The target is exopolyphosphatase from Gammaproteobacteria: MPLNESSVAKPQEIAAIDLGSNSFHMVIARVVNGALQILGRLKQRVHLAEGLDKDNYLSEEAMERGLACLSLFAERLQGFSPDSVRIVGTHTLRLAVNSEEFLSRAKHILPYPSKLFPVRKKHA

The starting binder is a nanobody, numbered sequentially along its chain: EVKLVESGGGLVQPGGSLRLSCAASGSIEIFILLGWYRQTPGKQRDLVADILLSGSASYGDSVKGRFTISRDNTKNTVYLQMNSLKPEDTAVYYCYGFSFAGVDYWGQGTQVTVSS

Predicted structure:
């Protein structure tokens, strides 16, 4: 991400956020001449899976660690359009019974589409 | 439009290994997630492995420790190394991608048969 420049003429910057079991990652990129150019990466250990109890509920403490990380990501996404950011959830959020509570709270910080990738899929 | 084409399937004995490849007709960096699913007749496609743009990988429970997913952005290819194959691994294996644009992509599938 350019630190001191925003221009309507530049290629659209895009971001992907990975809500992983141990760490959350954000990758910021843009398309230049049909190729993806990575502009930056941000990673923070959240230890989300350590917050799962025996019944697969995420603790409030784990949710708060995740949400704090997403607030840092939100600071880096100032000026991004809604269509330019994707949030994906992986293993821990697939398991968590209360993952929808986490994603709902996360949407207030990062109002972008999120997707949990299922264990089973129908083909297109 | 990017297309995904699988190769490397075949017949192998239990305990054997295979390496599946999924070649993209364009840059695989457009994908937030790339992965492999497998399907037996009459069932839904089950997750085998996926890998995110960040490099983070996850696996289905039945293959963890035996299969490894990787990607090579310079060759626009994603791989599935399958070791210690069992008869229950017999399936059609599909390459899957989910792009920054929110679009699902599927390959045509490659058959893997594990039989003694």
């Amino acid at each position: 991400m350019p630190l001191n420049e925003s221009s309507v003429a530049k290629p659209q910057e895009i971001a992907a956020i990975d809500l992983g079991s141990n760490s959350f990652h954000m990758v910021i990129a843009r398309v230049v001449n049909g190729a993806l150019q990575i502009l930056g990466r941000l990673k923070q250990r959240v230890h989300l899976a350590e917050g799962l109890d025996k019944d697969n509920y995420l603790s409030e403490e784990a949710m708060e660690r995740g949400l704090a990380c997403l607030s840092l990501f939100a600071e880096r996404l100032q000026g991004f359009s809604p269509d330019s950011v994707r949030i994906v959830g992986t293993h821990t959020l697939r398991l968590a019974v209360n993952s929808e509570e986490f994603l709902s709270r996360a949407k207030h910080i990062l109002p972008y589409p999120s997707k949990l990738f299922p264990v089973r899929k129908k083909h297109a | 439009e990017v297309k995904l084409v699988e190769s490397g399937g075949g017949l192998v004995q239990p305990g054997g290994s295979l390496r599946l490849s999924c070649a993209a007709s364009g840059s695989i960096e457009i994908f937030i997630l790339l992965g492999w699913y497998r399907q037996t007749p009459g069932k839904q496609r089950d997750l085998v492995a996926d890998i995110l743009l960040s490099g983070s990988a996850s696996y289905g429970d039945s293959v963890k420790g035996r299969f490894t997913i990787s990607r090579d952005n310079t060759k626009n290819t994603v791989y599935l190394q399958m070791n210690s194959l069992k008869p229950e691994d017999t399936a059609v294996y599909y390459c899957y991608g989910f792009s920054f644009a929110g679009v699902d992509y599927w390959g045509q599938g490659t058959q893997v048969t594990v039989s003694s």

Every structure and outcome here is a computational prediction, with no laboratory measurement behind it.

## Design 1: D104N

Following D104N, the binder is predicted to bind far less tightly than the starting design, our first reference. In the binder's CDR3 loop, D104 forms a salt bridge with target K115. Asparagine has a similar shape but no charge, which suggests that the charge matters. The variant cannot be placed reliably on the target, so its contacts are unknown.

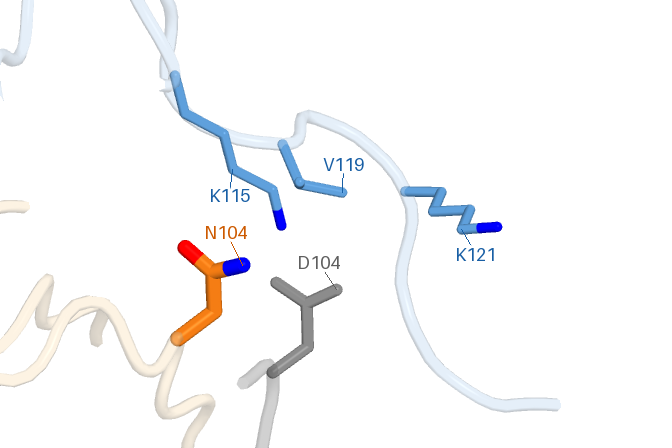
D104N near target K115, V119 and K121, with the old side chain gray, the new one orange and target residues blue. Dashes in these pictures mark polar contacts in a single prediction; the text goes by what most predictions agree on, which may be fewer bonds.

## Design 2: F98M

Predicted binding deteriorates after F98M. In CDR3, F98 rests against target V88, K115 and F117, whereas methionine only grazes V88. A broad, rigid ring probably covers these strand residues better than a flexible chain can.

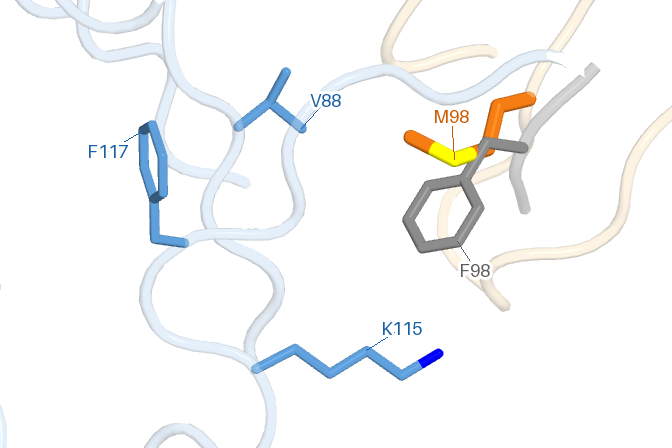
F98M beside target V88, K115 and F117.

## Design 3: L53V+F98M

With L53V+F98M installed, the binder is expected to prove far inferior. In the reference, L53 of CDR2 lies against target V27, but the variant has no dependable placement for comparison. The drop exceeds that of F98M alone, suggesting that the shorter valine adds a cost.

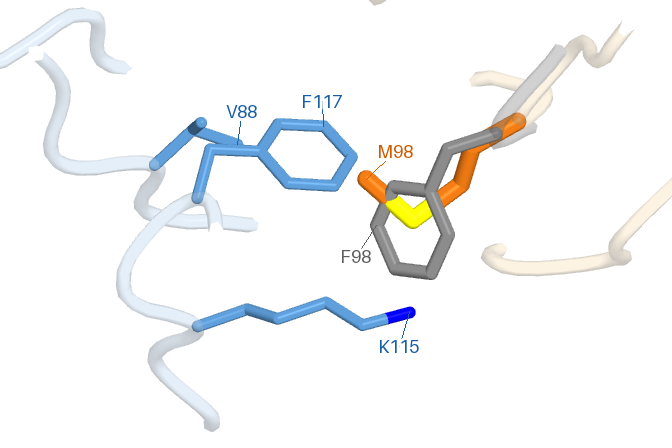
The F98M substitution of this pair, with target V88, K115 and F117.

## Design 4: L53D+G102Y

L53D+G102Y: a worse predicted binder. Position 53 trades hydrophobic contact with target V27 for a salt bridge to target R41. In CDR3, Y102 leans on target R86, which glycine hardly reached. The binder also shifts, and its I32 loses contact with R86. New contacts evidently need not repay lost ones, although neither substitution can be blamed separately.

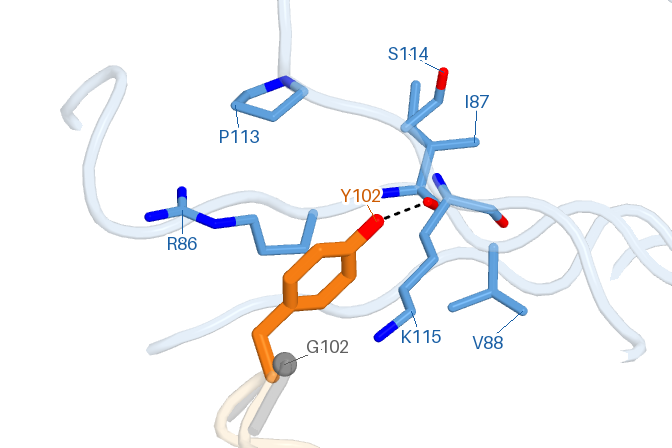
G102Y near target R86, V88 and K115, with the old binder laid onto the new pose.

## Design 5: L52A

L52A appears inconsequential for predicted binding. In CDR2, L52 touches target D18 and T90, and alanine keeps only D18. Elsewhere, binder L53 gains contact with target L36, while two framework interactions disappear. Leucine's bulk seems to contribute little here, and the starting design remains the reference.

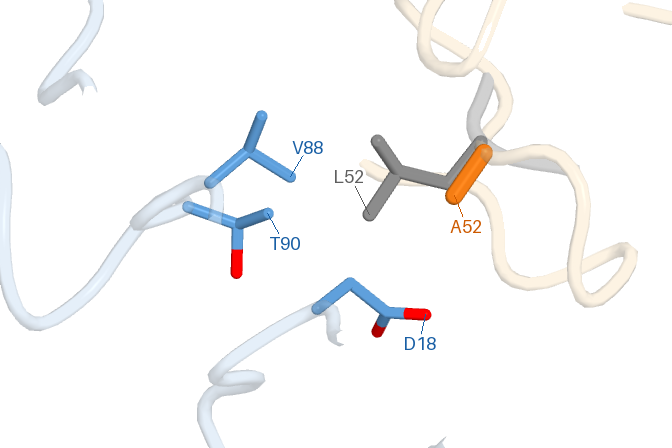
L52A beside target D18, V88 and T90.

## Design 6: Y96R

Under Y96R, modelled binding is far worse. In CDR3, Y96 sits against target F117 and K121. Arginine removes the ring and brings positive charge toward a lysine, either of which could hurt. With no trustworthy structure for the variant, both remain conjectures.

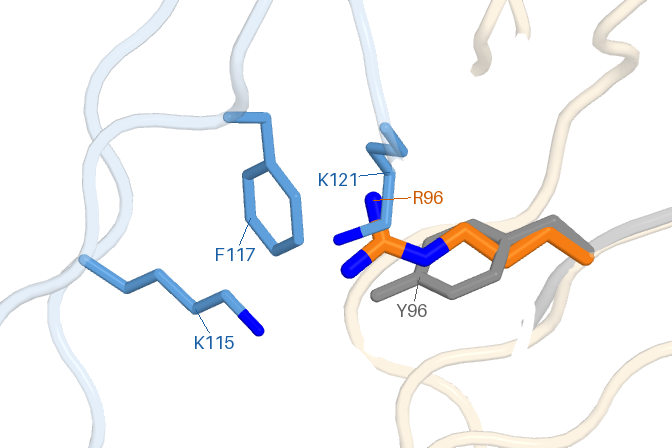
Y96R laid onto the earlier design's pose, near target K115, F117 and K121.

## Design 7: F98Y

Following F98Y, the binder is predicted to bind more tightly, and this design becomes the reference. Tyrosine preserves the ring and its contacts with target V88, K115 and F117. The added hydroxyl shows no new hydrogen bond, and binder Y96 loses contact with target K121, so the contacts do not explain the gain.

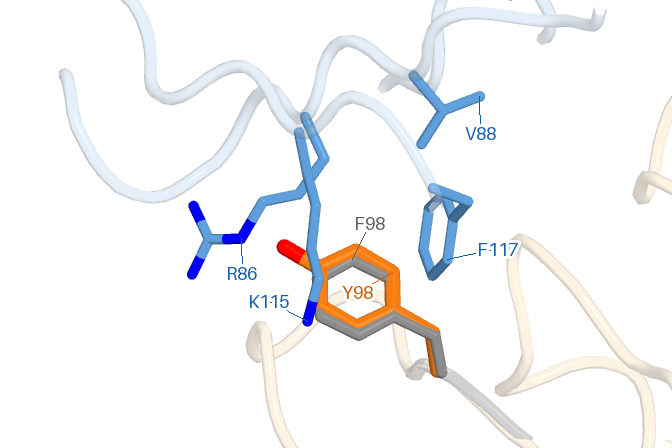
F98Y among target R86, V88, K115 and F117.

## Design 8: E29Q

Computed binding remains comparable after E29Q. In the reference, E29 of CDR1 only brushes target L36 and I38. Neutral glutamine settles against L36, but this brings no evident benefit, and the substitution is not kept.

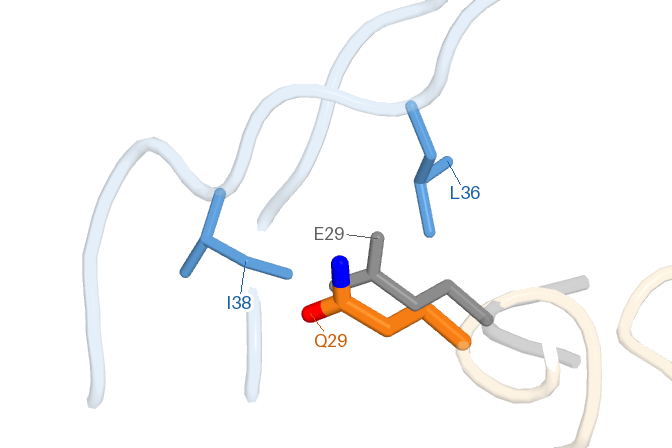
E29Q beside target L36 and I38.

## Design 9: E29L+F100N

With E29L+F100N installed, the binder is expected to prove inferior. L29 rests on target L36. In CDR3, N100 keeps the backbone hydrogen bond to target R86 but gives up phenylalanine's contacts with target I14, A15, A16 and L36. Uncovering this hydrophobic patch is the likelier cause, though the pair leaves that unproven.

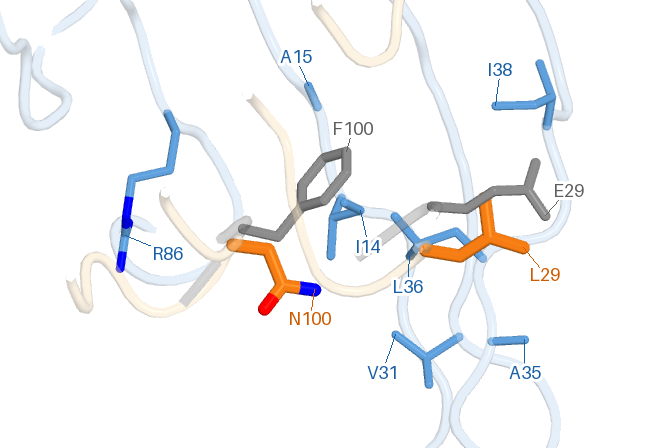
F100N and E29L near target I14, A15, L36, I38 and R86.

## Design 10: L53I+A57T

L53I+A57T: a better predicted binder, and both substitutions join F98Y in the reference. Isoleucine maintains the hydrophobic contact with target V27, while position 57, also in CDR2, has no lasting target contact before or after. Nearby, binder S56 gains a hydrogen bond to target D18. The loop may sit more favorably, but the credit belongs to the pair.

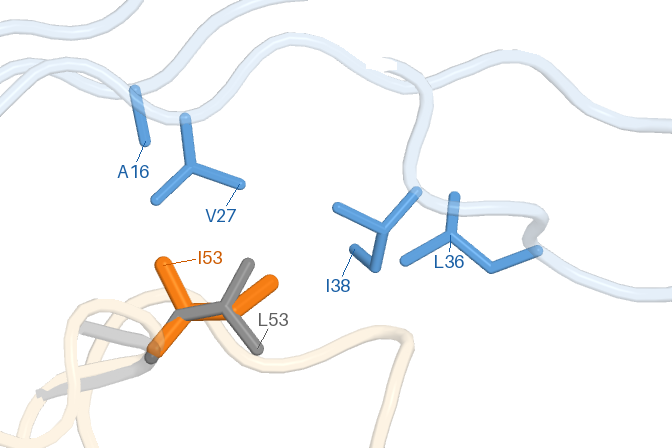
L53I among target A16, V27, L36 and I38.

## Design 11: S58L+A101S

S58L+A101S appears detrimental to predicted binding. In CDR2, S58 skims target H91 and R94, and leucine makes fuller contact with H91. In CDR3, S101 retains the backbone hydrogen bond to target R86. Binder R45 loses contact with target H123, but these small changes do not clearly account for the decline.

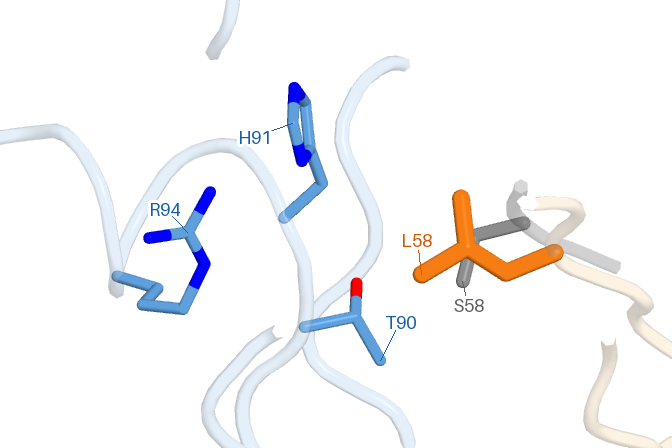
S58L beside target T90, H91 and R94.

## Design 12: E29W

Under E29W, modelled binding is worse. Glutamate in the current reference contacts target L36, and so does tryptophan. The large ring gains no further partner and may be awkward to accommodate, though the contacts do not show why.

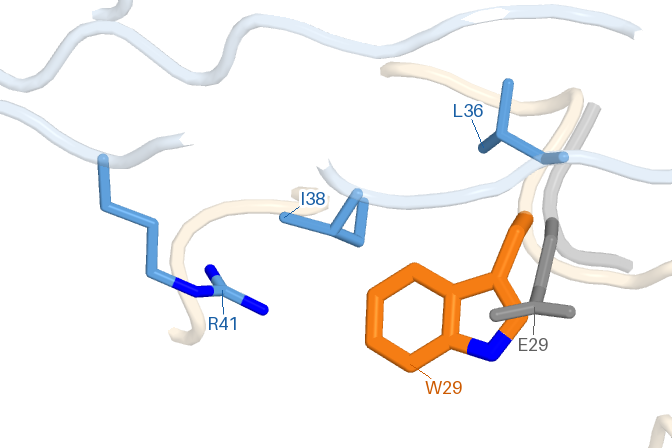
E29W near target L36, I38 and R41.

## Design 13: L52R

Following L52R, the binder is predicted to bind far more tightly, and the substitution enters the reference. Arginine keeps leucine's contacts with target D18 and T90, loses target V88, and adds a salt bridge to D18. Since alanine made little difference earlier, charge pairing is the plausible source of the gain. The framework adjusts too: binder Y37 moves its hydrogen bond from the backbone of target P118 to that of V119, and binder R45 loses its backbone bond to target K121.

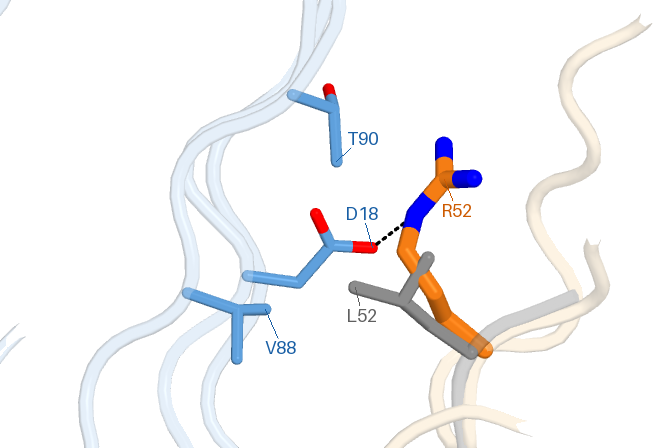
L52R beside target D18, V88 and T90.

## Design 14: S99A+D104L

Predicted binding deteriorates after S99A+D104L. In CDR3, position 99 loses a marginal contact with target R86. L104 lies against target K115 and F117 but cannot form aspartate's salt bridge. Together with D104N, this points to a need for negative charge, although S99A may contribute.

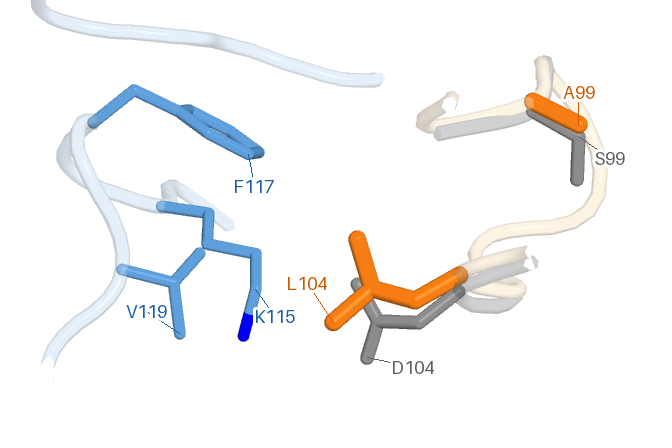
D104L and S99A with target K115, F117 and V119.

## Design 15: L33H

With L33H installed, the binder is expected to prove inferior. This CDR1 position touches target F117 either way, but the more polar histidine may suit that nonpolar ring less well. Binder I53 also loses a backbone hydrogen bond to target R41.

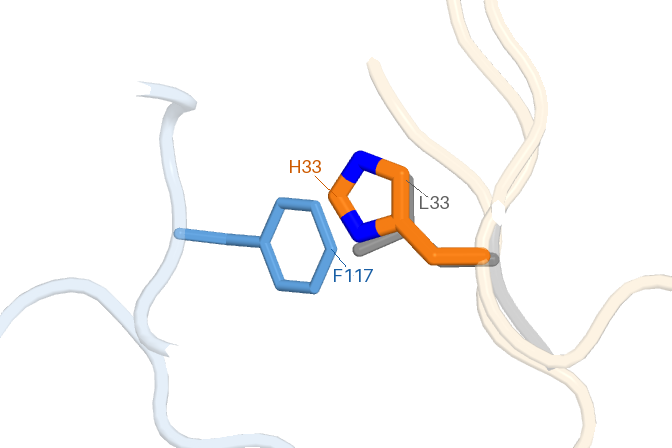
L33H beside target F117.

## Design 16: Y98D+G102P

Y98D+G102P: a far worse predicted binder. D98 forms salt bridges with target R86 and K115 and still touches target F117, but no longer covers target V88. P102 lacks glycine's faint contact with R86. Neighboring contacts rearrange, with binder F100 leaving target L36 and binder A101 losing its backbone bond to R86. The missing ring, proline's restricted backbone, or both may outweigh the new charge pairs.

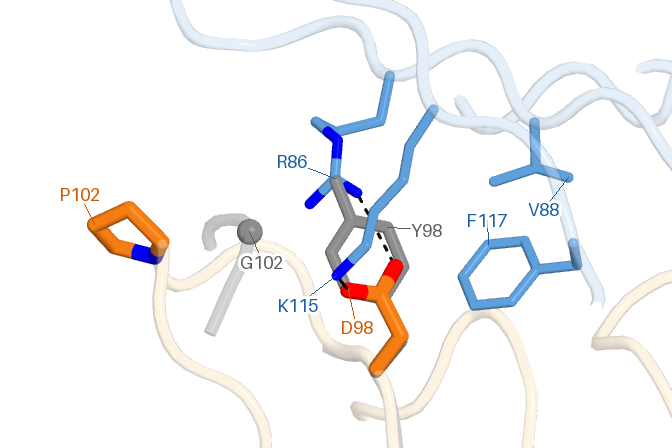
Y98D and G102P among target R86, V88, K115 and F117.

## Design 17: E29S

E29S appears inconsequential for predicted binding and is not kept. Serine retains contact with target L36 and adds a hydrogen bond to its backbone. Such a bond may gain little if it merely replaces one with water.

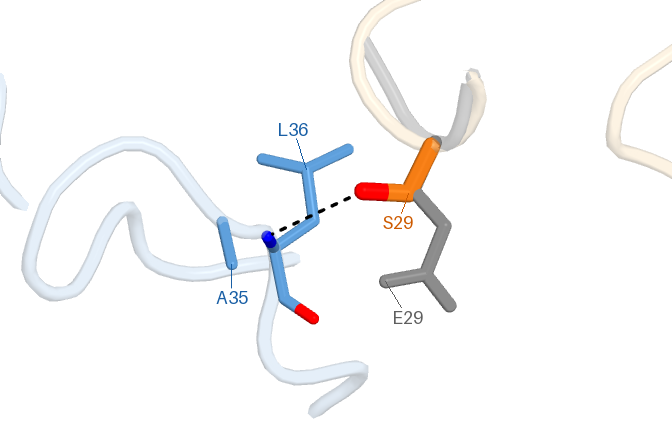
E29S beside target A35 and L36.

## Design 18: E29M

Under E29M, modelled binding is essentially unaffected, so the reference stands. Methionine reaches target I38 as well as L36, and binder Q44 gains contact with target H123. Extra contact around position 29 again brings no clear return.

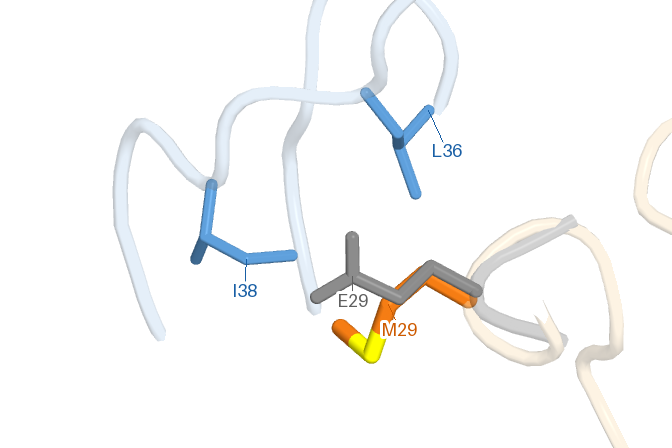
E29M beside target L36 and I38.

## Design 19: A101Y+G102Y

Following A101Y+G102Y, the binder is predicted to bind far less tightly. Y102 rests against target R86, but position 101 loses its backbone hydrogen bond to that residue and finds no steady partner. A salt bridge gained between binder D46 and target R120 does not compensate. Two large rings probably fit poorly in this stretch of CDR3.

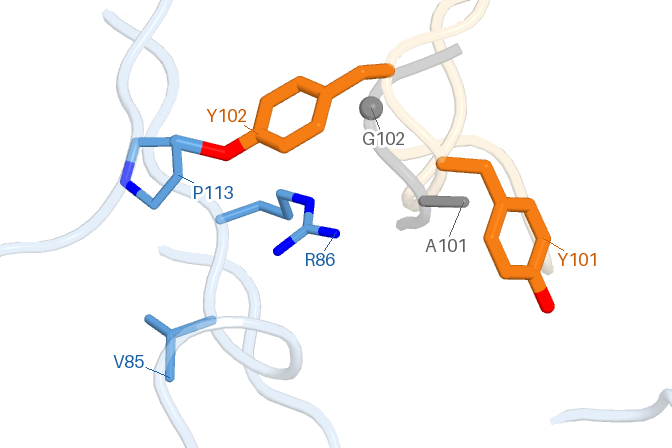
A101Y and G102Y near target V85, R86 and P113.

## What the predictions favor

The best design overall is design 13, which carries L52R+L53I+A57T+F98Y and is predicted to bind far better than the start, with a confidently modelled interface.

Its sequence is: EVKLVESGGGLVQPGGSLRLSCAASGSIEIFILLGWYRQTPGKQRDLVADIRISGSTSYGDSVKGRFTISRDNTKNTVYLQMNSLKPEDTAVYYCYGYSFAGVDYWGQGTQVTVSS

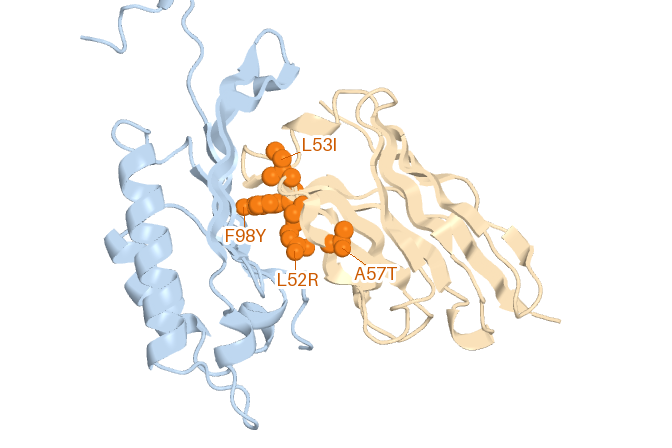
The final complex, with the target pale blue, the binder pale orange and side chains that differ from the start as orange spheres.

The predictions favor a binder that covers the target's strands with aromatic and hydrophobic side chains. In CDR3, this means Y96 on target F117, Y98 across target V88, K115 and F117, and probably F100 on target I14, A15, A16 and L36. Binder I32, L33 and I53 add aliphatic contacts with target V88, F117 and V27, respectively. Two charge pairs are also favored: binder R52 with target D18, and binder D104 with target K115.

Binder position 29 tolerates glutamine, serine and methionine without predicted gain, but tryptophan is disfavored. The predictions also argue against removing the CDR3 rings, neutralizing position 104 or putting histidine at 33. On the less certain evidence of paired substitutions, they favor leucine or isoleucine at 53 and small residues at 101 and 102, avoiding bulk or rigidity where the binder's backbone meets target R86.